The target was the CHAD domain-containing protein from Streptomyces.

Target sequence: MRASQRDADTLTAFEPLRYGARHLLATAETKLAQLPQNTVQSRWVYQLGVLRDALDRLDELHERWLATQDALPTTARPGTADFDDPLAEHHAESWSYLDDWATHGKTLREINSAARKARSPLAPIPLPAPLRRTAARK

Starting minibinder sequence: MRRSRLSDAEIRRQVRIVAKIGRLIEEETGDEDRAIELVKSVAKALVPLSDEEIREGLEDVRDE

Here is the predicted structure of the unmutated complex.
Amino acid sequence: MRASQRDADTLTAFEPLRYGARHLLATAETKLAQLPQNTVQSRWVYQLGVLRDALDRLDELHERWLATQDALPTTARPGTADFDDPLAEHHAESWSYLDDWATHGKTLREINSAARKARSPLAPIPLPAPLRRTAARK
Amino acid sequence: MRRSRLSDAEIRRQVRIVAKIGRLIEEETGDEDRAIELVKSVAKALVPLSDEEIREGLEDVRDE
């Protein structure tokens, strides 16, 4: 498989992944908003922000690539530097945002686990002091 | 005929990234077949890997 064709196929393959990731993020944000404050890790809000920013940047990058591709001269075909160099830059940036997801994506599991524990009778017991009034206050 | 311009290490890194995201999708939706197909689509576009090489890469990230 030529590198140029593989690169185009990679862009097409990312689209369903981005859509699935957007759904996961929306679900986790909903679950986080419904959790008791004393079960929430403070870093989760930041980490969901990183995940959201990465997806927003991927969508913007996709739009920029489409515009770049439309603006290329007819001599800029796959296999030429005029095509391959901008494509390589686009791919490098795309992977940076996907790497953010791979690095911080475990936050989704943590939020899901906390949501399941909040429904379970075996959920961790709070400290002996009655903290609900203070925690609910934020 | 040329193979990928990416190093073997970078290809493995990219496959791991996609596989981790696919596992997140599988865990939330309960749809392992869709997650596997997403990872296969991206892996096929990266390099001509055998089914065995793809399966090995997916197993490498299963516990991560």
């Amino acid at each position: 498989m030529r590198a140029s064709q593989r690169d185009a196929d990679t862009l097409t393959a990312f689209e369903p992944l981005r859509y699935g990731a957007r759904h996961l993020l929306a679900t986790a944000e909903t679950k986080l908003a419904q959790l008791p404050q004393n079960t929430v890790q403070s870093r989760w809000v930041y980490q969901l922000g990183v995940l959201r920013d990465a997806l927003d940047r991927l969508d913007e990058l996709h739009e920029r690539w489409l515009a770049t591709q439309d603006a290329l001269p007819t001599t800029a075909r796959p296999g030429t530097a005029d095509f391959d160099d901008p494509l390589a830059e686009h791919h490098a940036e795309s992977w940076s945002y996907l790497d953010d997801w791979a690095t911080h994506g475990k936050t989704l599991r943590e939020i899901n686990s906390a949501a399941r524990k909040a429904r379970s009778p075996l959920a961790p017991i709070p400290l002996p002091a009655p903290l609900r009034r203070t925690a609910a206050r934020k | 005929m040329r193979r990928s311009r990416l190093s073997d290490a970078e290809i493995r890194r990219q496959v791991r990234i996609v596989a981790k995201i696919g596992r997140l999708i599988e865990e939330e939706t309960g749809d392992e077949d869709r997650a596997i197909e997403l990872v296969k689509s991206v892996a096929k576009a990266l390099v001509p890997l055998s089914d065995e090489e793809i399966r090995e890469g997916l197993e490498d990230v299963r516990d991560e």

All structures and binding effects described here were computed predictions, not experimental measurements.

With L6I + A45G + E64Q in the binder, the predicted hold on the target was essentially unchanged, and the starting design remained the incumbent. A45 had packed against target D9 and T10, whereas G45 made a backbone hydrogen bond to T10, perhaps an even trade. Positions 6 and 64 lay in loops with little or no target contact.

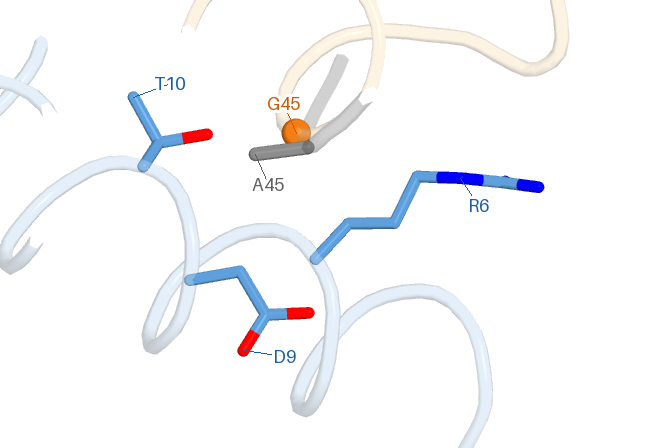
Binder A45G near target R6, D9 and T10, with the old side chain gray, the new one orange and target residues blue. Only one of the repeated predictions is pictured each time, with dashes for its possible hydrogen bonds; the discussion ignores those that don't recur across predictions.

For predicted binding, E27D + L38I + L46T + E64D was neutral and was not retained. The pose shifted, but the shorter D27 kept the salt bridge to target R109. I38 added target P16 to L17, and T46 added target F14 and H91 to W95, while binder A45 lost its packing.

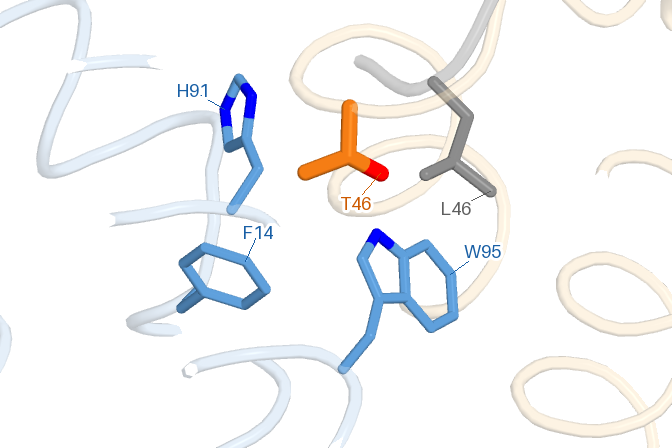
L46T near target F14, H91 and W95, with the old binder superimposed on the new pose.

The I17A + E28K + E64N mutant looked like a large step backward in the model and was discarded. No reliable pose emerged. In the incumbent, I17 had rested on target W95, L98, D99 and A102, a surface alanine could hardly cover. K28 also put a positive charge near target K31, so either mutation could have been responsible.

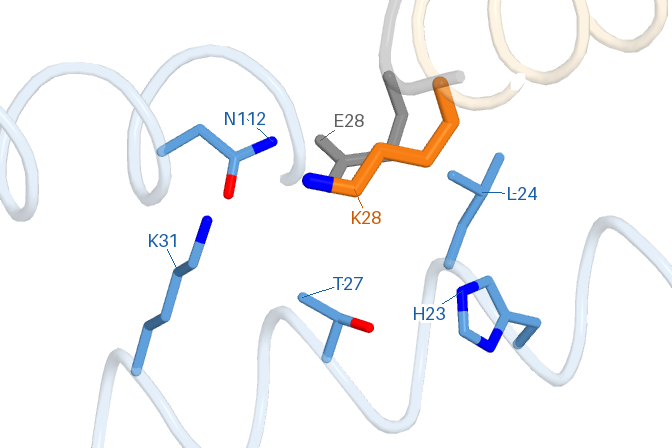
E28K near target L24, K31 and N112.

The computed effect of L24F + E28R + L46F was strongly unfavorable, and the incumbent stood. The complex could not be modelled with confidence. Phenylalanine may have been too bulky where binder L24 had met target G105 and R109, or where L46 had met target W95. A cation at position 28 was again a suspect.

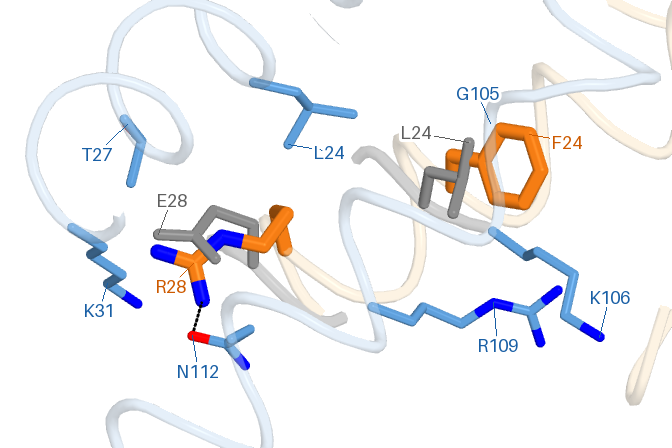
L24F + E28R near target K31, G105, R109 and N112.

With I25Y + V47Q, the modelled grip stayed about the same, and neither mutation was kept. On helix 1, Y25 covered target G20 and L24 just as isoleucine had. Loop position 47 lost only a glancing contact with target R6.

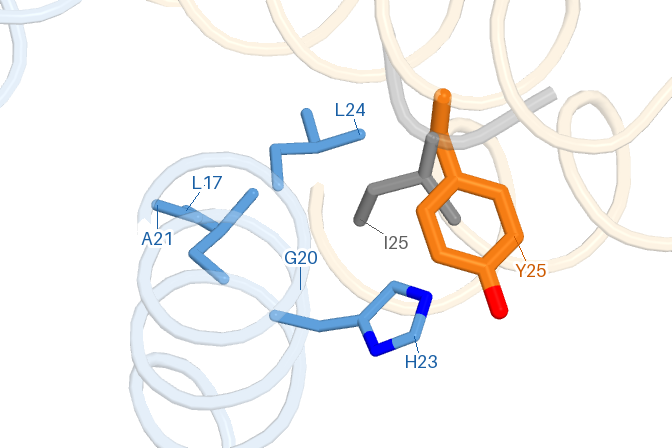
I25Y near target G20, H23 and L24.

As far as predicted binding went, Q14R + V18L + L38M + S41P was beneficial, and this mutant became the incumbent. R14 and L18 kept their predecessors' packing on target W95, which binder V42 now joined. On helix 2, M38 lay against target G20 instead of L17, and P41 settled onto target A13, which serine had only grazed. Nonpolar cover of these small residues plausibly helped.

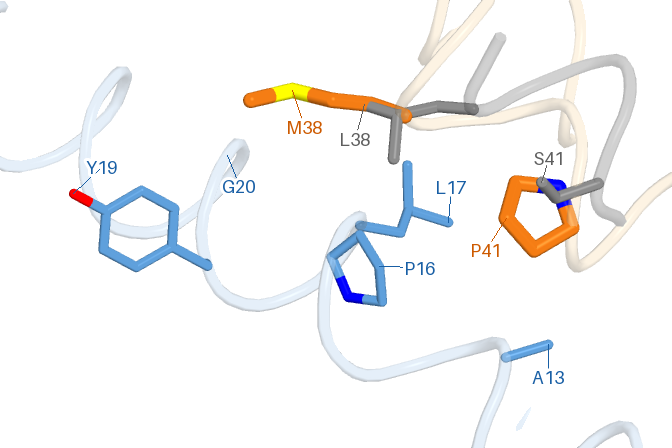
L38M + S41P near target A13, L17 and G20.

The double reversion R14Q + M38L appeared to be a setback for computed binding and was rejected. Position 14 contacted target W95 either way, but L38 met target P16 instead of G20. At least one of R14 and M38 therefore seemed to matter, perhaps through methionine's reach or arginine's affinity for aromatic rings.

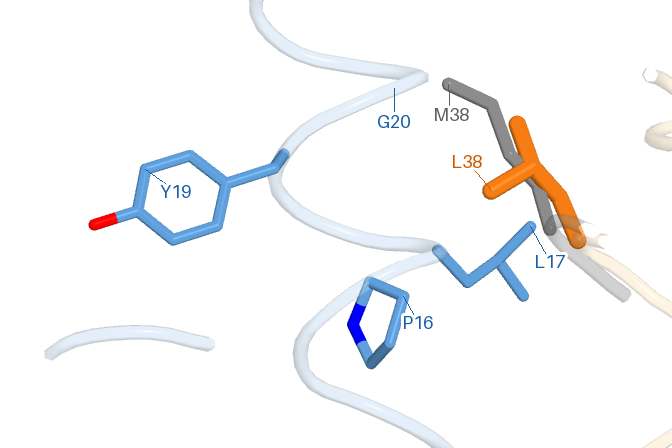
M38L near target P16 and G20.

E28L + E37Y + A45M had a favorable predicted effect, and all three mutations were carried forward. E28 had packed on target L24 and paired with K31; L28 instead packed on target L108 and R109. Y37 reached target P16 from a previously unengaged position, and M45 moved from target T10 to A13 and F14. The added hydrophobic contact presumably outweighed the lost salt bridge.

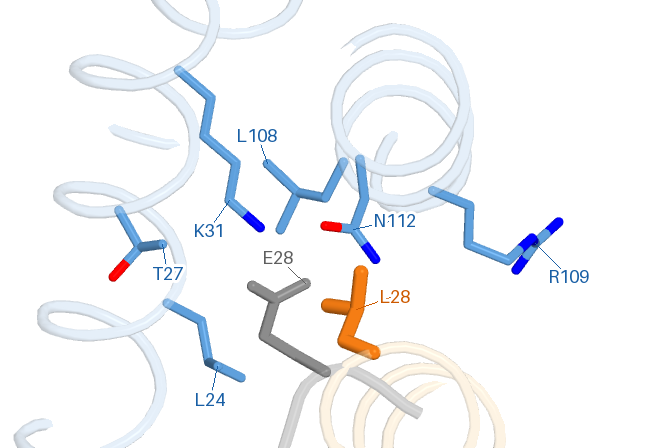
E28L near target K31, L108 and R109.

With P41S + M45N, the predicted hold loosened, so the incumbent was retained. S41 let go of target A13, and N45 kept A13 but lost F14. Binder Y37, M38 and V42 also shed contacts, suggesting that these polar side chains seated helix 2 poorly on a nonpolar patch.

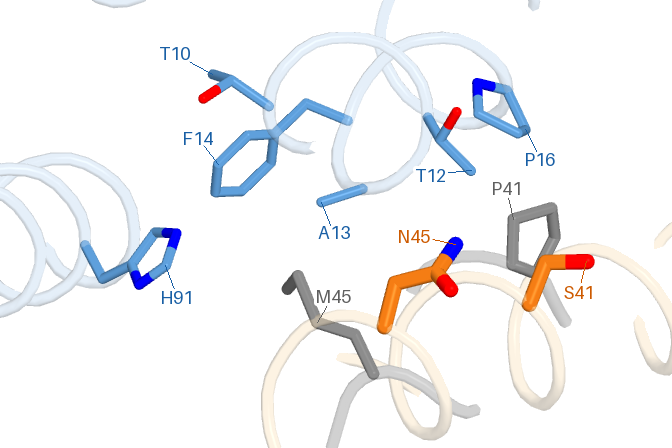
M45N + P41S near target A13, F14 and P16.

In terms of modelled binding, R3K + I21F + R34S was severely detrimental and was dropped. F21 retained target L98, W101 and A102 and added L17, but binder I25 came off target L24. The ring may have propped the helices apart, although R34S also removed faint contacts with target G20, H23 and L24. Position 3 stayed clear of the target.

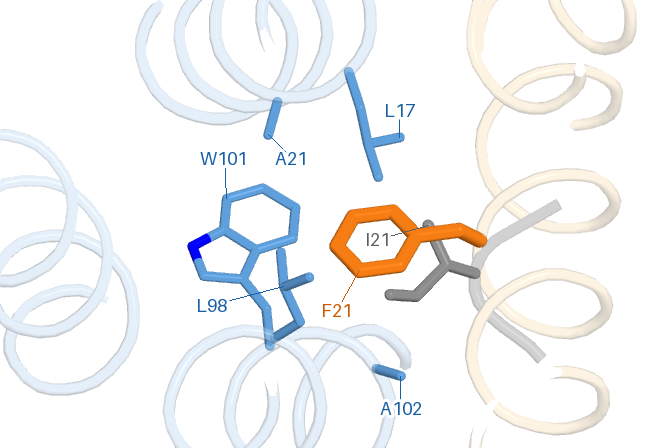
I21F near target L17, L98, W101 and A102.

The M1R + P41A + L46M mutant looked weaker in the prediction and was set aside. A41 lost target A13, and M46 only brushed target W95, against which leucine had packed. As in the P41S mutant, binder Y37 and V42 lost target P16 and F14, hinting that proline helped position helix 2. Position 1 lost only a marginal contact.

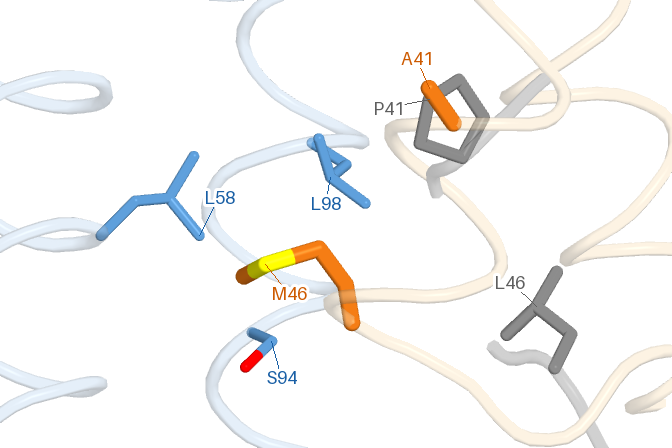
L46M + P41A, with target L58, S94 and L98 drawn and the old binder superimposed on the new pose.

For K20Y + L24A + I25V + V42M, the computed effect was unfavorable, and the incumbent stayed. Y20 and V25 preserved contacts with target A102 and L24, respectively, and M42 extended from target F14 and W95 to A13, L17 and L98. However, A24 gave up leucine's packing on target W101 and G105, and binder L28 lost target L108. Thinner packing there, or crowding by M42, could have been the cause.

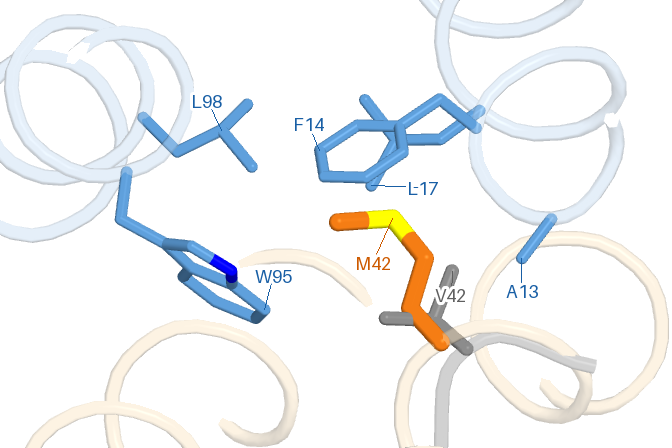
V42M near target A13, F14, L17, W95 and L98.

With I11V + R23Q, the expected hold did not change appreciably, and the mutant was not adopted. Neither helix 1 position engaged the target before or after mutation.

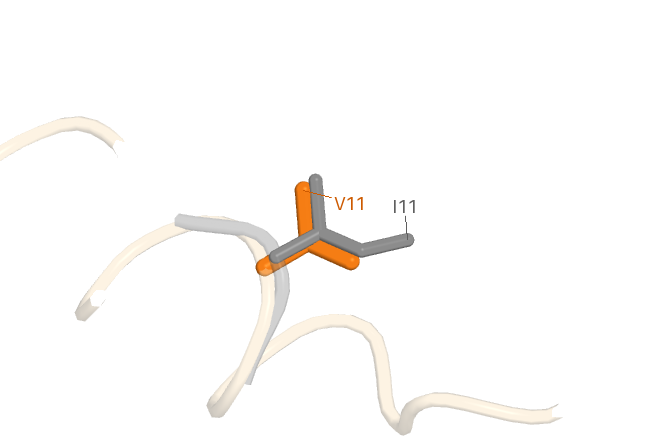
I11V, with no target residue close enough to be drawn.

As for predicted binding, R13L + L24D + E27K + R34Y was neutral, leaving the incumbent in place. Positions 13 and 27 lost their salt bridges to target D99 and R109. D24 left target W101 but took over the pairing with R109 and hydrogen-bonded to the target K106 backbone, which may have compensated, as may broader packing by binder M38. Y34 only skimmed target G20.

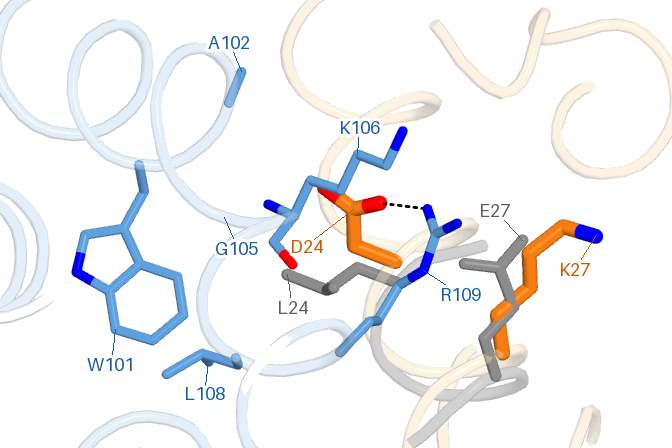
L24D + E27K near target W101, G105, K106 and R109.

The I25Y + G57A + L58I mutant looked like an improvement in the model and became the incumbent. Y25 kept target L24, added G20 and hydrogen-bonded to H23, while binder M38 gained target A21 and a backbone hydrogen bond with L17. Positions 57 and 58, on helix 3, made no steady target contact but may have influenced the fold. Because I25Y had appeared in a neutral mutant earlier, any benefit probably depended on context.

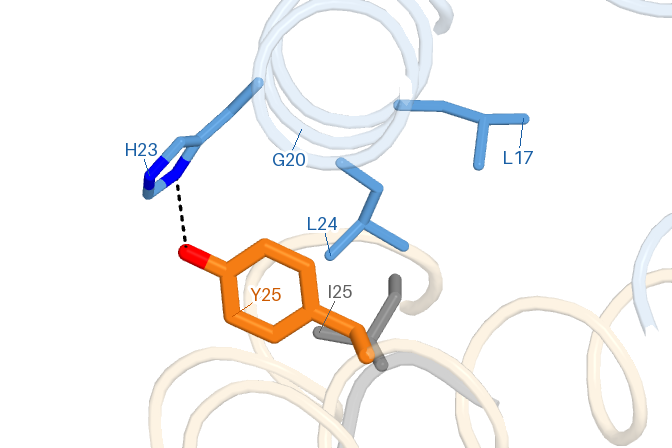
I25Y near target G20, H23 and L24.

The predicted effect of E27D + R34G was favorable, and both mutations were retained. D27 preserved the salt bridge to target R109 without glutamate's packing, G34 dropped a faint contact with target Y19, and binder L24 gained target L108. These small changes did not clearly explain the gain.

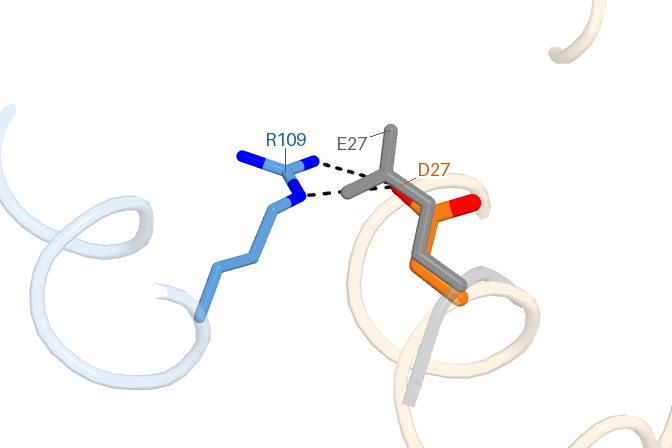
E27D beside target R109.

With L18I + T29M + D31I, the modelled hold loosened sharply, and the mutant was rejected. I18 still met target W95, M29 went from grazing target L24 to packing on H23 and L24, and loop position 31 remained unengaged. However, the pose shifted, and binder L24 and M38 lost target L108 and A21, respectively. Wedging by M29, β-branching at position 18 or a disturbed loop were all possible causes.

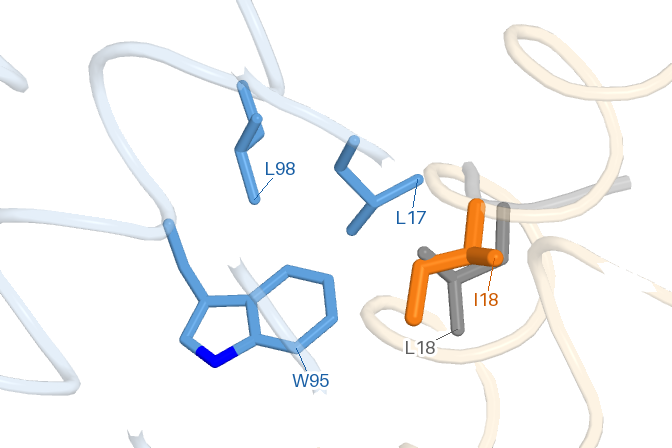
L18I near target L17, W95 and L98.

The best design overall, predicted to bind far better than the start and with a confidently modelled interface, carried Q14R + V18L + I25Y + E27D + E28L + R34G + E37Y + L38M + S41P + A45M + G57A + L58I.

Final sequence: MRRSRLSDAEIRRRVRILAKIGRLYEDLTGDEDGAIYMVKPVAKMLVPLSDEEIREAIEDVRDE

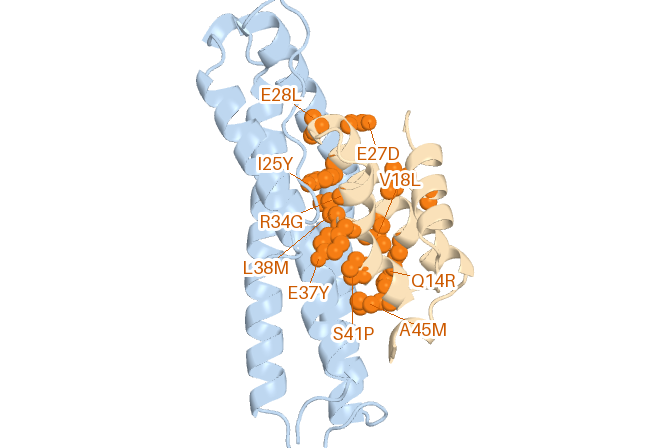
The final complex, with the target pale blue, the binder pale orange and side chains that differ from the start as orange spheres.

Overall, the predictions favored two binder helices presenting a largely hydrophobic face. Target W95 was surrounded by the arginine at binder position 14 and aliphatic side chains at 17, 18, 42 and 46. Along helix 1, I21 covered target L98 and W101, leucines at 24 and 28 met target L108, and Y25 lay over target G20 and L24. Helix 2 fared best with Y37 on target P16, M38 on target L17, G20 and A21, P41 on target A13, and M45 on target A13 and F14. Binder R13 and D27 supplied flanking salt bridges to target D99 and R109, although these seemed replaceable.

The predictions disfavored mutants with alanine at binder position 17 or 24, phenylalanine at 21, 24 or 46, a cation at 28, serine or alanine at 41, asparagine at 45, or the L18I + T29M + D31I combination. Because every mutant combined several mutations, these preferences were inferred rather than isolated.